User: An aspartate in a loop of this target, an RNA-binding protein from Candidatus Thermoplasmatota, draws contacts from every CDR of a nanobody. Here are the sequences.

Target: MALKRRHPVRHKDIAPVIEQLQETLGCTIAHQHRAESAEWEGQEVILLNGRLDIVMLEDQAFLALSGINKHRPTRRQVTVDRGAVPHVLNGADVMAPGITDADPAIQEGDLVWVRNPEGTGIAVGRALLSGPEMVAGSKGKAVKSLHHLGDDLWNLAQELKS

Starting nanobody: QVQLQESGGGLVQAGGSLRLSCAKSGRILMLSAMGWFRQAPGKEREFVAAIRSSGGRTNYADSVKGRFTILRDKGMNTAYLQMNSLEPEDTAVYYCAATHDARFTVSLVLFWGQGTQVTVSS

Folding the sequences together gives this model.
């Protein structure tokens, strides 16, 4: 669970990925403060003001759930019904019948964030269907779960808050 | 500022070989892949090859499979494109690119090189 090679980085060096994530996710990511790079389980992570924010998931840079719930993205969301929430919190893939809404701009292969009916991020995953297909679908997997509240990456983020 | 610098382009006869290099002049955070696109006159840029930072997994356009090989050094500071069995249709400006998304599409490129001309004569 330990971070390796944790070190400060200049904001100009992180700005390109932050700008692309802001456009992708439709949010503002404040990066005028302390930025750090580190490695966790062989993957680069970025900490902003000592908090876990940016992670690498299946070779795509994205926000961790700690960053999603902090920065409140307006794009790439997938909303599940109440019945699906316990399964998603247990690390299950999201099935199309459990989806009530999805950002219509989502394409297959995109990283997406999964939210409960109240809008709170509960998982990050890889879209297996487009946004319209997720909503129209009556069966099958729609999102491959990669990160969820309570997993090891989430626990890392909680430990960094202390 | 990070810059990508291509080298190794030039004129070669059909059936010949060239090796392109792309060196980055600084650190790219969250670097997922490096690779090449190419653009022939009057055409859009098209994907050629990419190599991932993690694990070194490679991906190729169908038109170059079996003829081109992409390689990198350990630190992902330099990527190489070995181009064998060159055909006149390979004539293009070859652009190095870097992404934070391994899907390696034009819209996801963070940095572009300036391009190096490859000309394959018949």

How do they meet?

Model: All structures and binding effects here are computed, not measured. Numbering runs sequentially along each chain. The aspartate is the target's Asp59. Nearby are a target helix carrying Pro16, Val17 and Gln20, and strands carrying Ile46, Met56 and Ala61. Each design mutates the nanobody and is compared with the incumbent, the best design so far.

User: Binder Ser32, in CDR1, hydrogen-bonds to the backbone of target Asp59. What does Ser32Glu do?

Model: Predicted affinity falls sharply. The model cannot place the nanobody with confidence, so contacts offer no explanation. A longer, acidic side chain may be crowded here or repelled by Asp59.

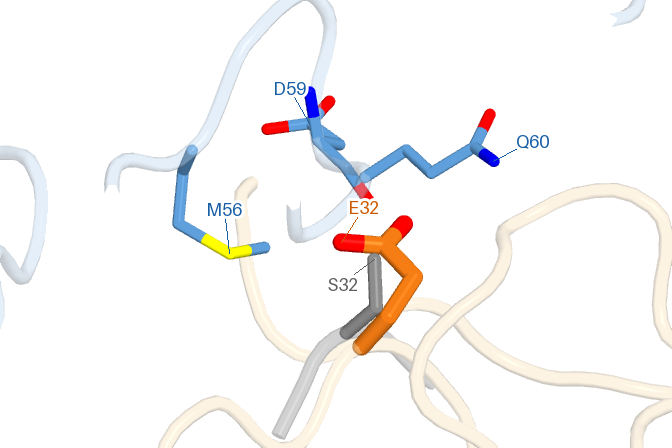
Ser32Glu near target Met56, Asp59 and Gln60, with the old side chain gray, the new one orange and target residues blue. In every panel, a dashed line is a polar contact in that particular model; only those that persist from model to model count as bonds in the text.

User: In CDR3, Asp101 rests against target Gln60. How does Asp101Trp fare?

Model: It is predicted to bind worse. Tryptophan reaches target Gln20 and Thr24, but binder Arg52 loses its salt bridge to Asp59, and binder Ala102 its backbone bond there. The bulky ring probably shifts the loops.

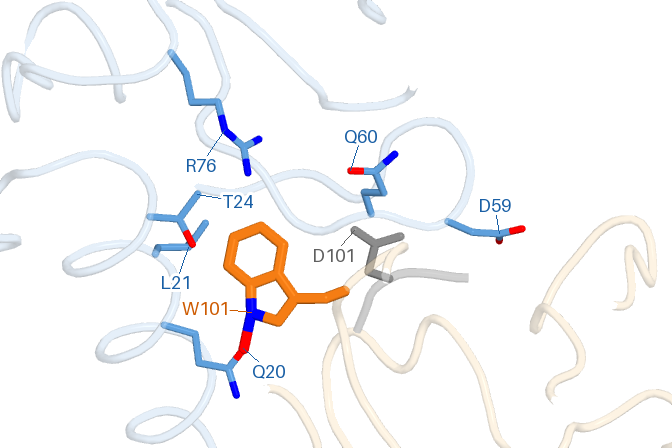
Asp101Trp with target Gln20, Thr24, Asp59 and Gln60.

User: What about Ser32Ala, removing the hydroxyl that bonds to target Asp59?

Model: That is predicted to strengthen binding, and it becomes the incumbent. Alanine nestles against target Met56, suggesting that a small nonpolar group suits this spot better than a polar one.

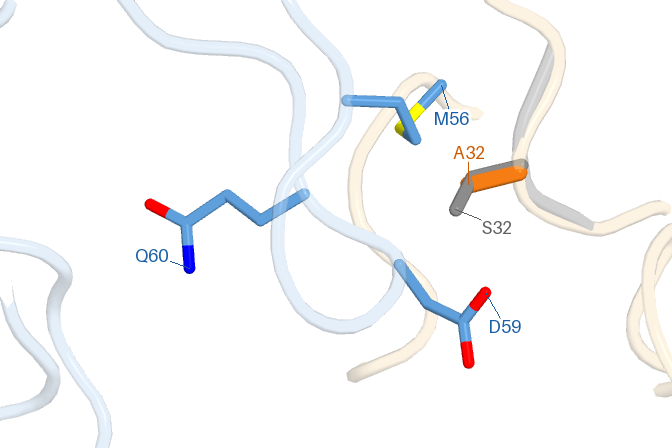
Ser32Ala with target Met56, Asp59 and Gln60.

User: Asp101Glu lengthens the acid beside target Gln60. What follows?

Model: Predicted affinity decreases. Glutamate adds a hydrogen bond to Gln60, but binder Val109 and Leu110 lose contacts with the target helix. The extra length may nudge CDR3 out of position.

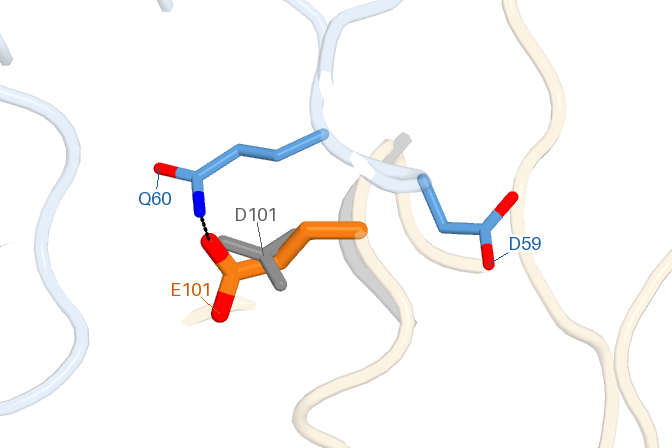
Asp101Glu with target Asp59 and Gln60.

User: Leu110 in CDR3 touches target Pro16, Val17 and Gln20. And Leu110Val?

Model: Predicted affinity rises, so the incumbent now carries Ala32 and Val110. Valine touches only Pro16, while binder His100 regains contact with Val17 but loses its hydrogen bond to Gln20. The contacts don't clearly explain the gain; a smaller residue may let the loop settle.

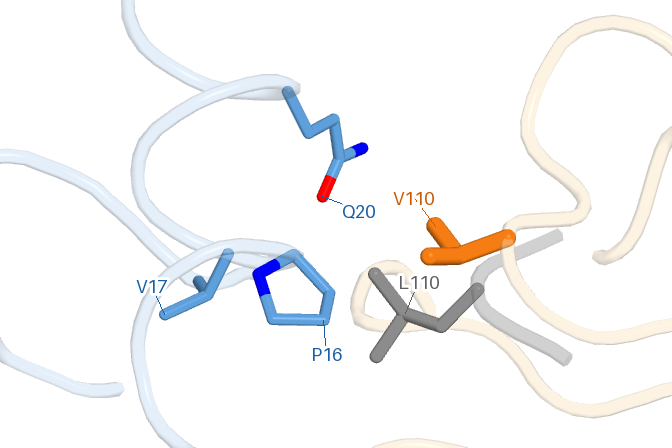
Leu110Val with target Pro16, Val17 and Gln20.

User: Binder Arg103 forms a salt bridge with target Asp110, yet lies near the positive target Arg76. What happens with Arg103Ser?

Model: The design is predicted to bind much worse. Serine makes no lasting contact with the target. The salt bridge apparently outweighs any repulsion from Arg76.

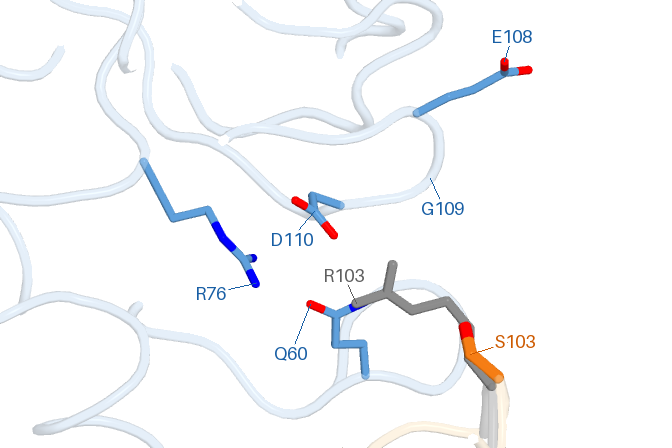
Arg103Ser with target Arg76, Gly109 and Asp110.

User: Binder Phe111 lies against target Pro16. What does Phe111Tyr change?

Model: Predicted affinity is about the same, and the incumbent stays. Tyrosine keeps the ring against the proline, and its hydroxyl finds no new partner.

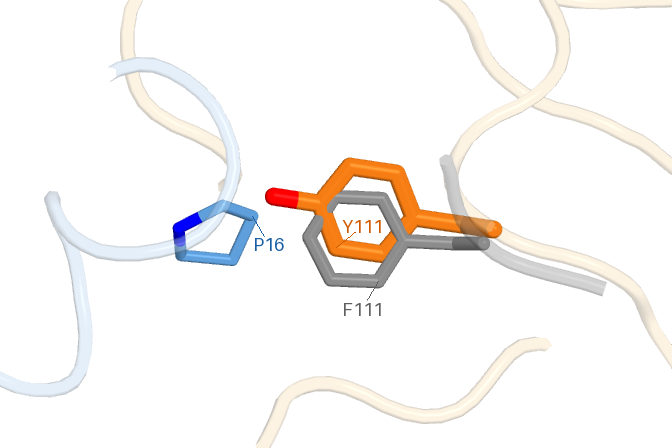
Phe111Tyr with target Pro16.

User: Asp101Lys reverses the charge next to target Gln60. With what result?

Model: It is predicted to weaken binding greatly. Lysine hydrogen-bonds to target Thr24 but comes close to Arg76, and the salt bridge from binder Arg52 to Asp59 disappears. Charge repulsion probably compounds a poor fit.

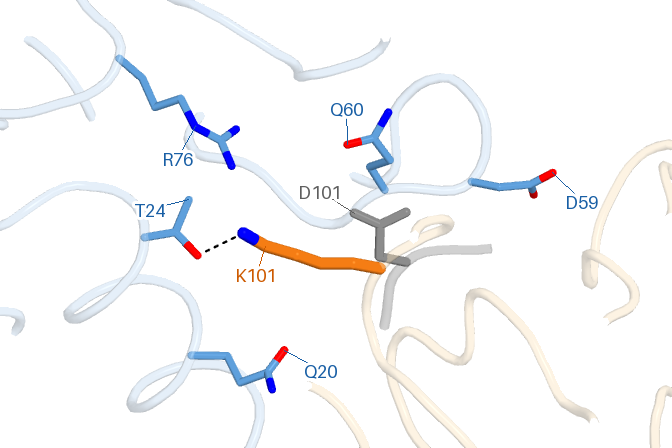
Asp101Lys with target Thr24, Asp59, Gln60 and Arg76.

User: Binder Val110 touches target Pro16. How does Val110Phe compare?

Model: Predicted affinity falls. The ring still touches only Pro16, and binder Arg27 loses its salt bridge to target Glu44. Since valine also outperforms leucine, this position seems to prefer less bulk.

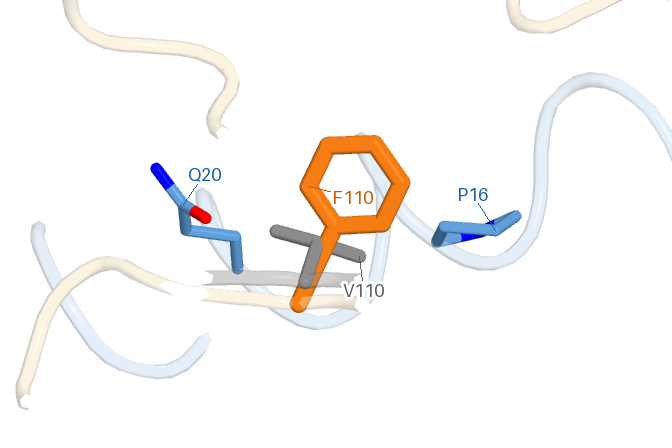
Val110Phe with target Pro16 and Gln20.

User: Binder Leu108 only grazes target Gln20. What about Leu108Ile?

Model: Predicted binding is essentially unchanged, so leucine stays. Isoleucine brushes Gln20 just as lightly, as suits a similar residue at the rim.

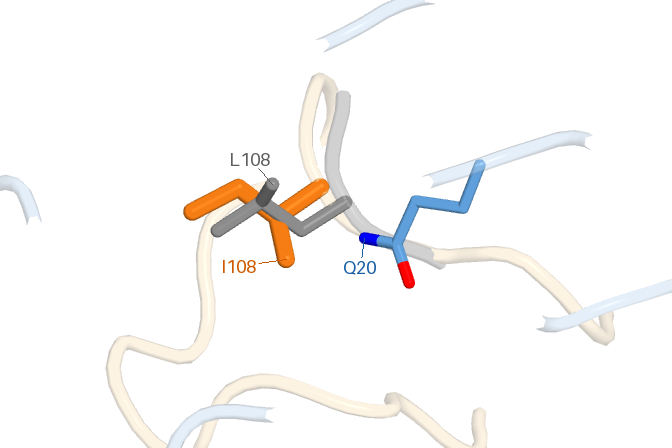
Leu108Ile with target Gln20.

User: Binder His100 touches target Val17 and Gln20, hydrogen-bonds to Val17's backbone, and pairs backbone to backbone with Ala61. What does His100Ile do?

Model: Predicted affinity holds level, and the mutation is not kept. Isoleucine lies against Val17, Gln20 and Ala61 and preserves the backbone pairing. Nonpolar contact may offset the lost hydrogen bond to Val17.

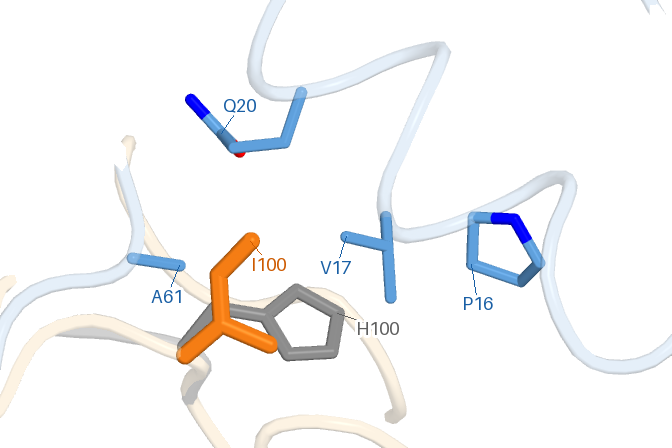
His100Ile with target Pro16, Val17, Gln20 and Ala61.

User: Asp101Asn keeps the shape beside target Gln60 but removes the charge. How does it fare?

Model: It is predicted to bind worse, although asparagine keeps the Gln60 contact and adds a hydrogen bond. The contacts don't explain this. Taken with the other substitutions, it suggests that both aspartate's short reach and its charge matter, perhaps because target Arg76 is nearby.

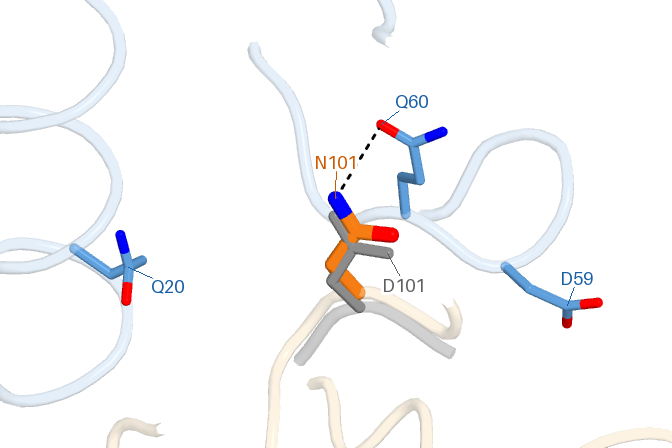
Asp101Asn with target Gln20, Asp59 and Gln60.

User: Phe111Leu replaces the ring on target Pro16 with a branched chain. What follows?

Model: Predicted affinity decreases. Leucine has no stable contact with the target, probably because it lacks a flat face to lay against the proline.

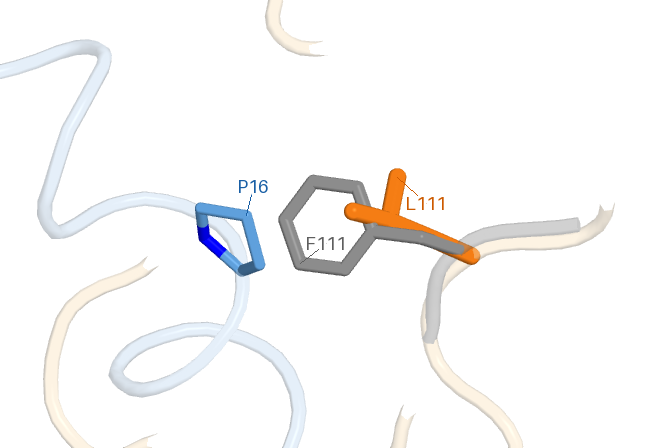
Phe111Leu with target Pro16.

User: Met30 in CDR1 sits among target Val17, Glu44, Ile46, Ile54, Val55, Met56 and Ala61, with a backbone hydrogen bond to Glu44. And Met30Val?

Model: The mutation is predicted to weaken binding. Valine keeps the backbone bond but no longer reaches Ile54 or Val55, and stops packing against Glu44. It likely leaves this largely hydrophobic pocket underfilled.

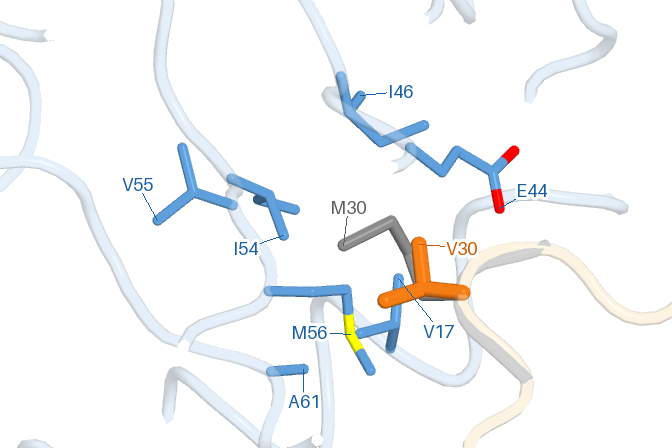
Met30Val with target Val17, Glu44, Ile46, Ile54, Val55, Met56 and Ala61.

User: What if Phe111Met puts a flexible chain where the ring meets target Pro16?

Model: Predicted affinity falls. Like leucine, methionine loses hold of Pro16, and a new contact between binder Leu29 and target Ile46 does not compensate. The proline appears to favor an aromatic partner.

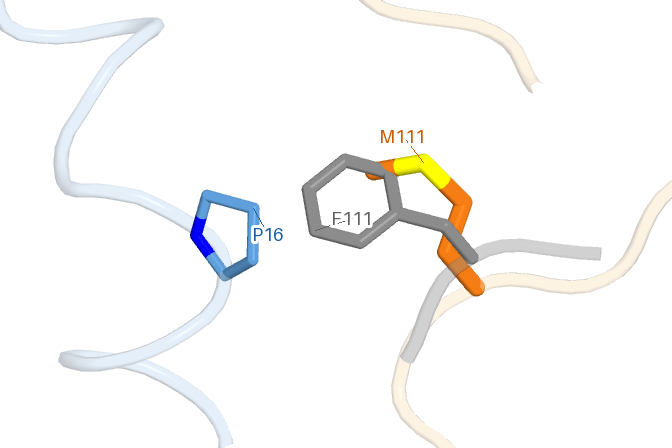
Phe111Met with target Pro16.

User: Ser53 in CDR2 has no consistent target contact. What does Ser53Val do?

Model: It makes no appreciable difference to predicted affinity, and serine stays. Valine doesn't engage the target either, which likely explains the tolerance.

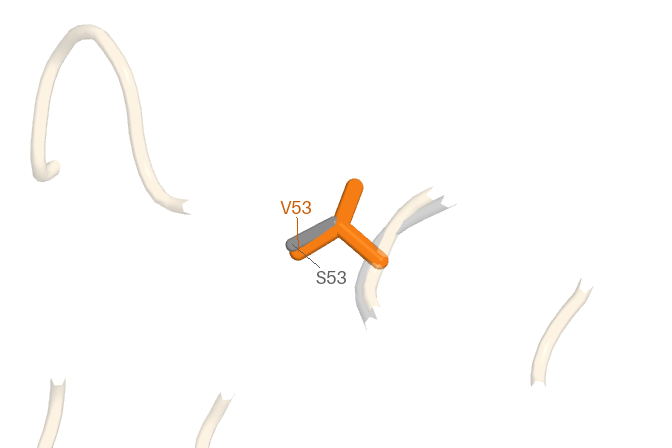
Ser53Val, with no target residue close enough to draw.

User: Met30Phe puts a ring in the pocket that methionine occupies between target Val17, Ile46 and Met56. How does it compare?

Model: It is predicted to bind worse. Phenylalanine keeps methionine's partners and adds target Val45, so lost contacts are not the explanation. A rigid ring may strain a pocket that a slender, flexible chain fills comfortably.

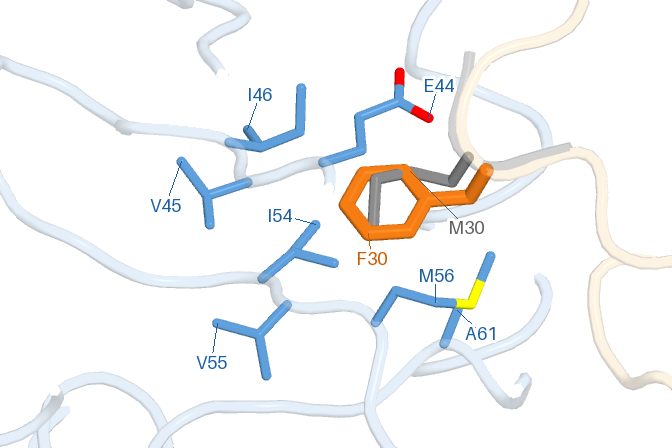
Met30Phe with target Ile46, Val45, Ile54, Val55 and Met56.

User: Binder His100 lies against target Val17 and Gln20 and bonds to the backbones of Val17 and Ala61. What about His100Phe?

Model: Predicted affinity increases, making this the incumbent. Phenylalanine gives up the bond to Val17, keeps the Ala61 pairing and extends its packing to Pro16. Elsewhere, binder Ser54 gains a hydrogen bond to target Gln43. Since isoleucine only matches histidine, the benefit probably comes from a broad nonpolar ring covering the helix.

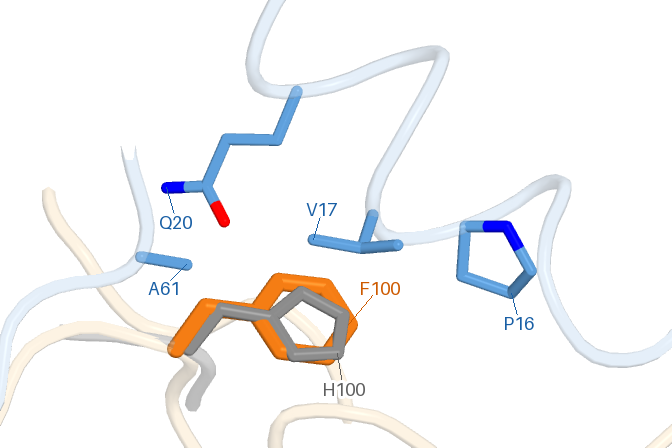
His100Phe with target Pro16, Val17, Gln20 and Ala61.

User: Which design is best overall?

Model: The one combining Ser32Ala, Leu110Val and His100Phe. It is predicted to bind far better than the starting nanobody, and its interface is modelled with confidence.

Final sequence: QVQLQESGGGLVQAGGSLRLSCAKSGRILMLAAMGWFRQAPGKEREFVAAIRSSGGRTNYADSVKGRFTILRDKGMNTAYLQMNSLEPEDTAVYYCAATFDARFTVSLVVFWGQGTQVTVSS

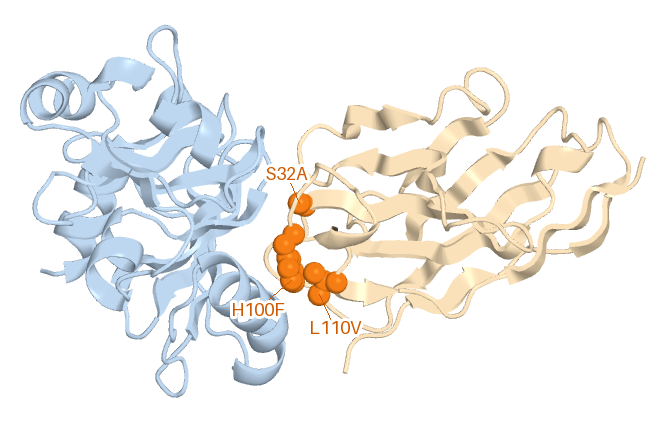
The whole final complex, with the target pale blue, the binder pale orange and side chains that differ from the start as orange spheres.

User: What does this target want from a binder?

Model: The predictions favor a hydrophobic center with polar anchors around it. On the binder, flexible Met30 fills the pocket beside target Ile46 and Met56, a nonpolar ring at 100 covers the helix, and an aromatic residue at 111 rests on Pro16. Arg103 supplies an important salt bridge to target Asp110, and position 101 does best as aspartate.

Binder Arg27 and Arg52 pair with target Glu44 and Asp59, and Leu29 lies against Val9, Asp13 and Ile14, though no mutation tests these positions. Backbone bonds from binder positions 30, 100 and 102 complete the interface.

Small nonpolar residues are favored at binder positions 32 and 110, although neither keeps a steady target contact in the final model. Positions 53 and 108 tolerate the swaps tried. The predictions argue against glutamate at 32, bulk at 110, valine or phenylalanine at 30, a positive charge at 101, and losing either the arginine at 103 or the ring at 111.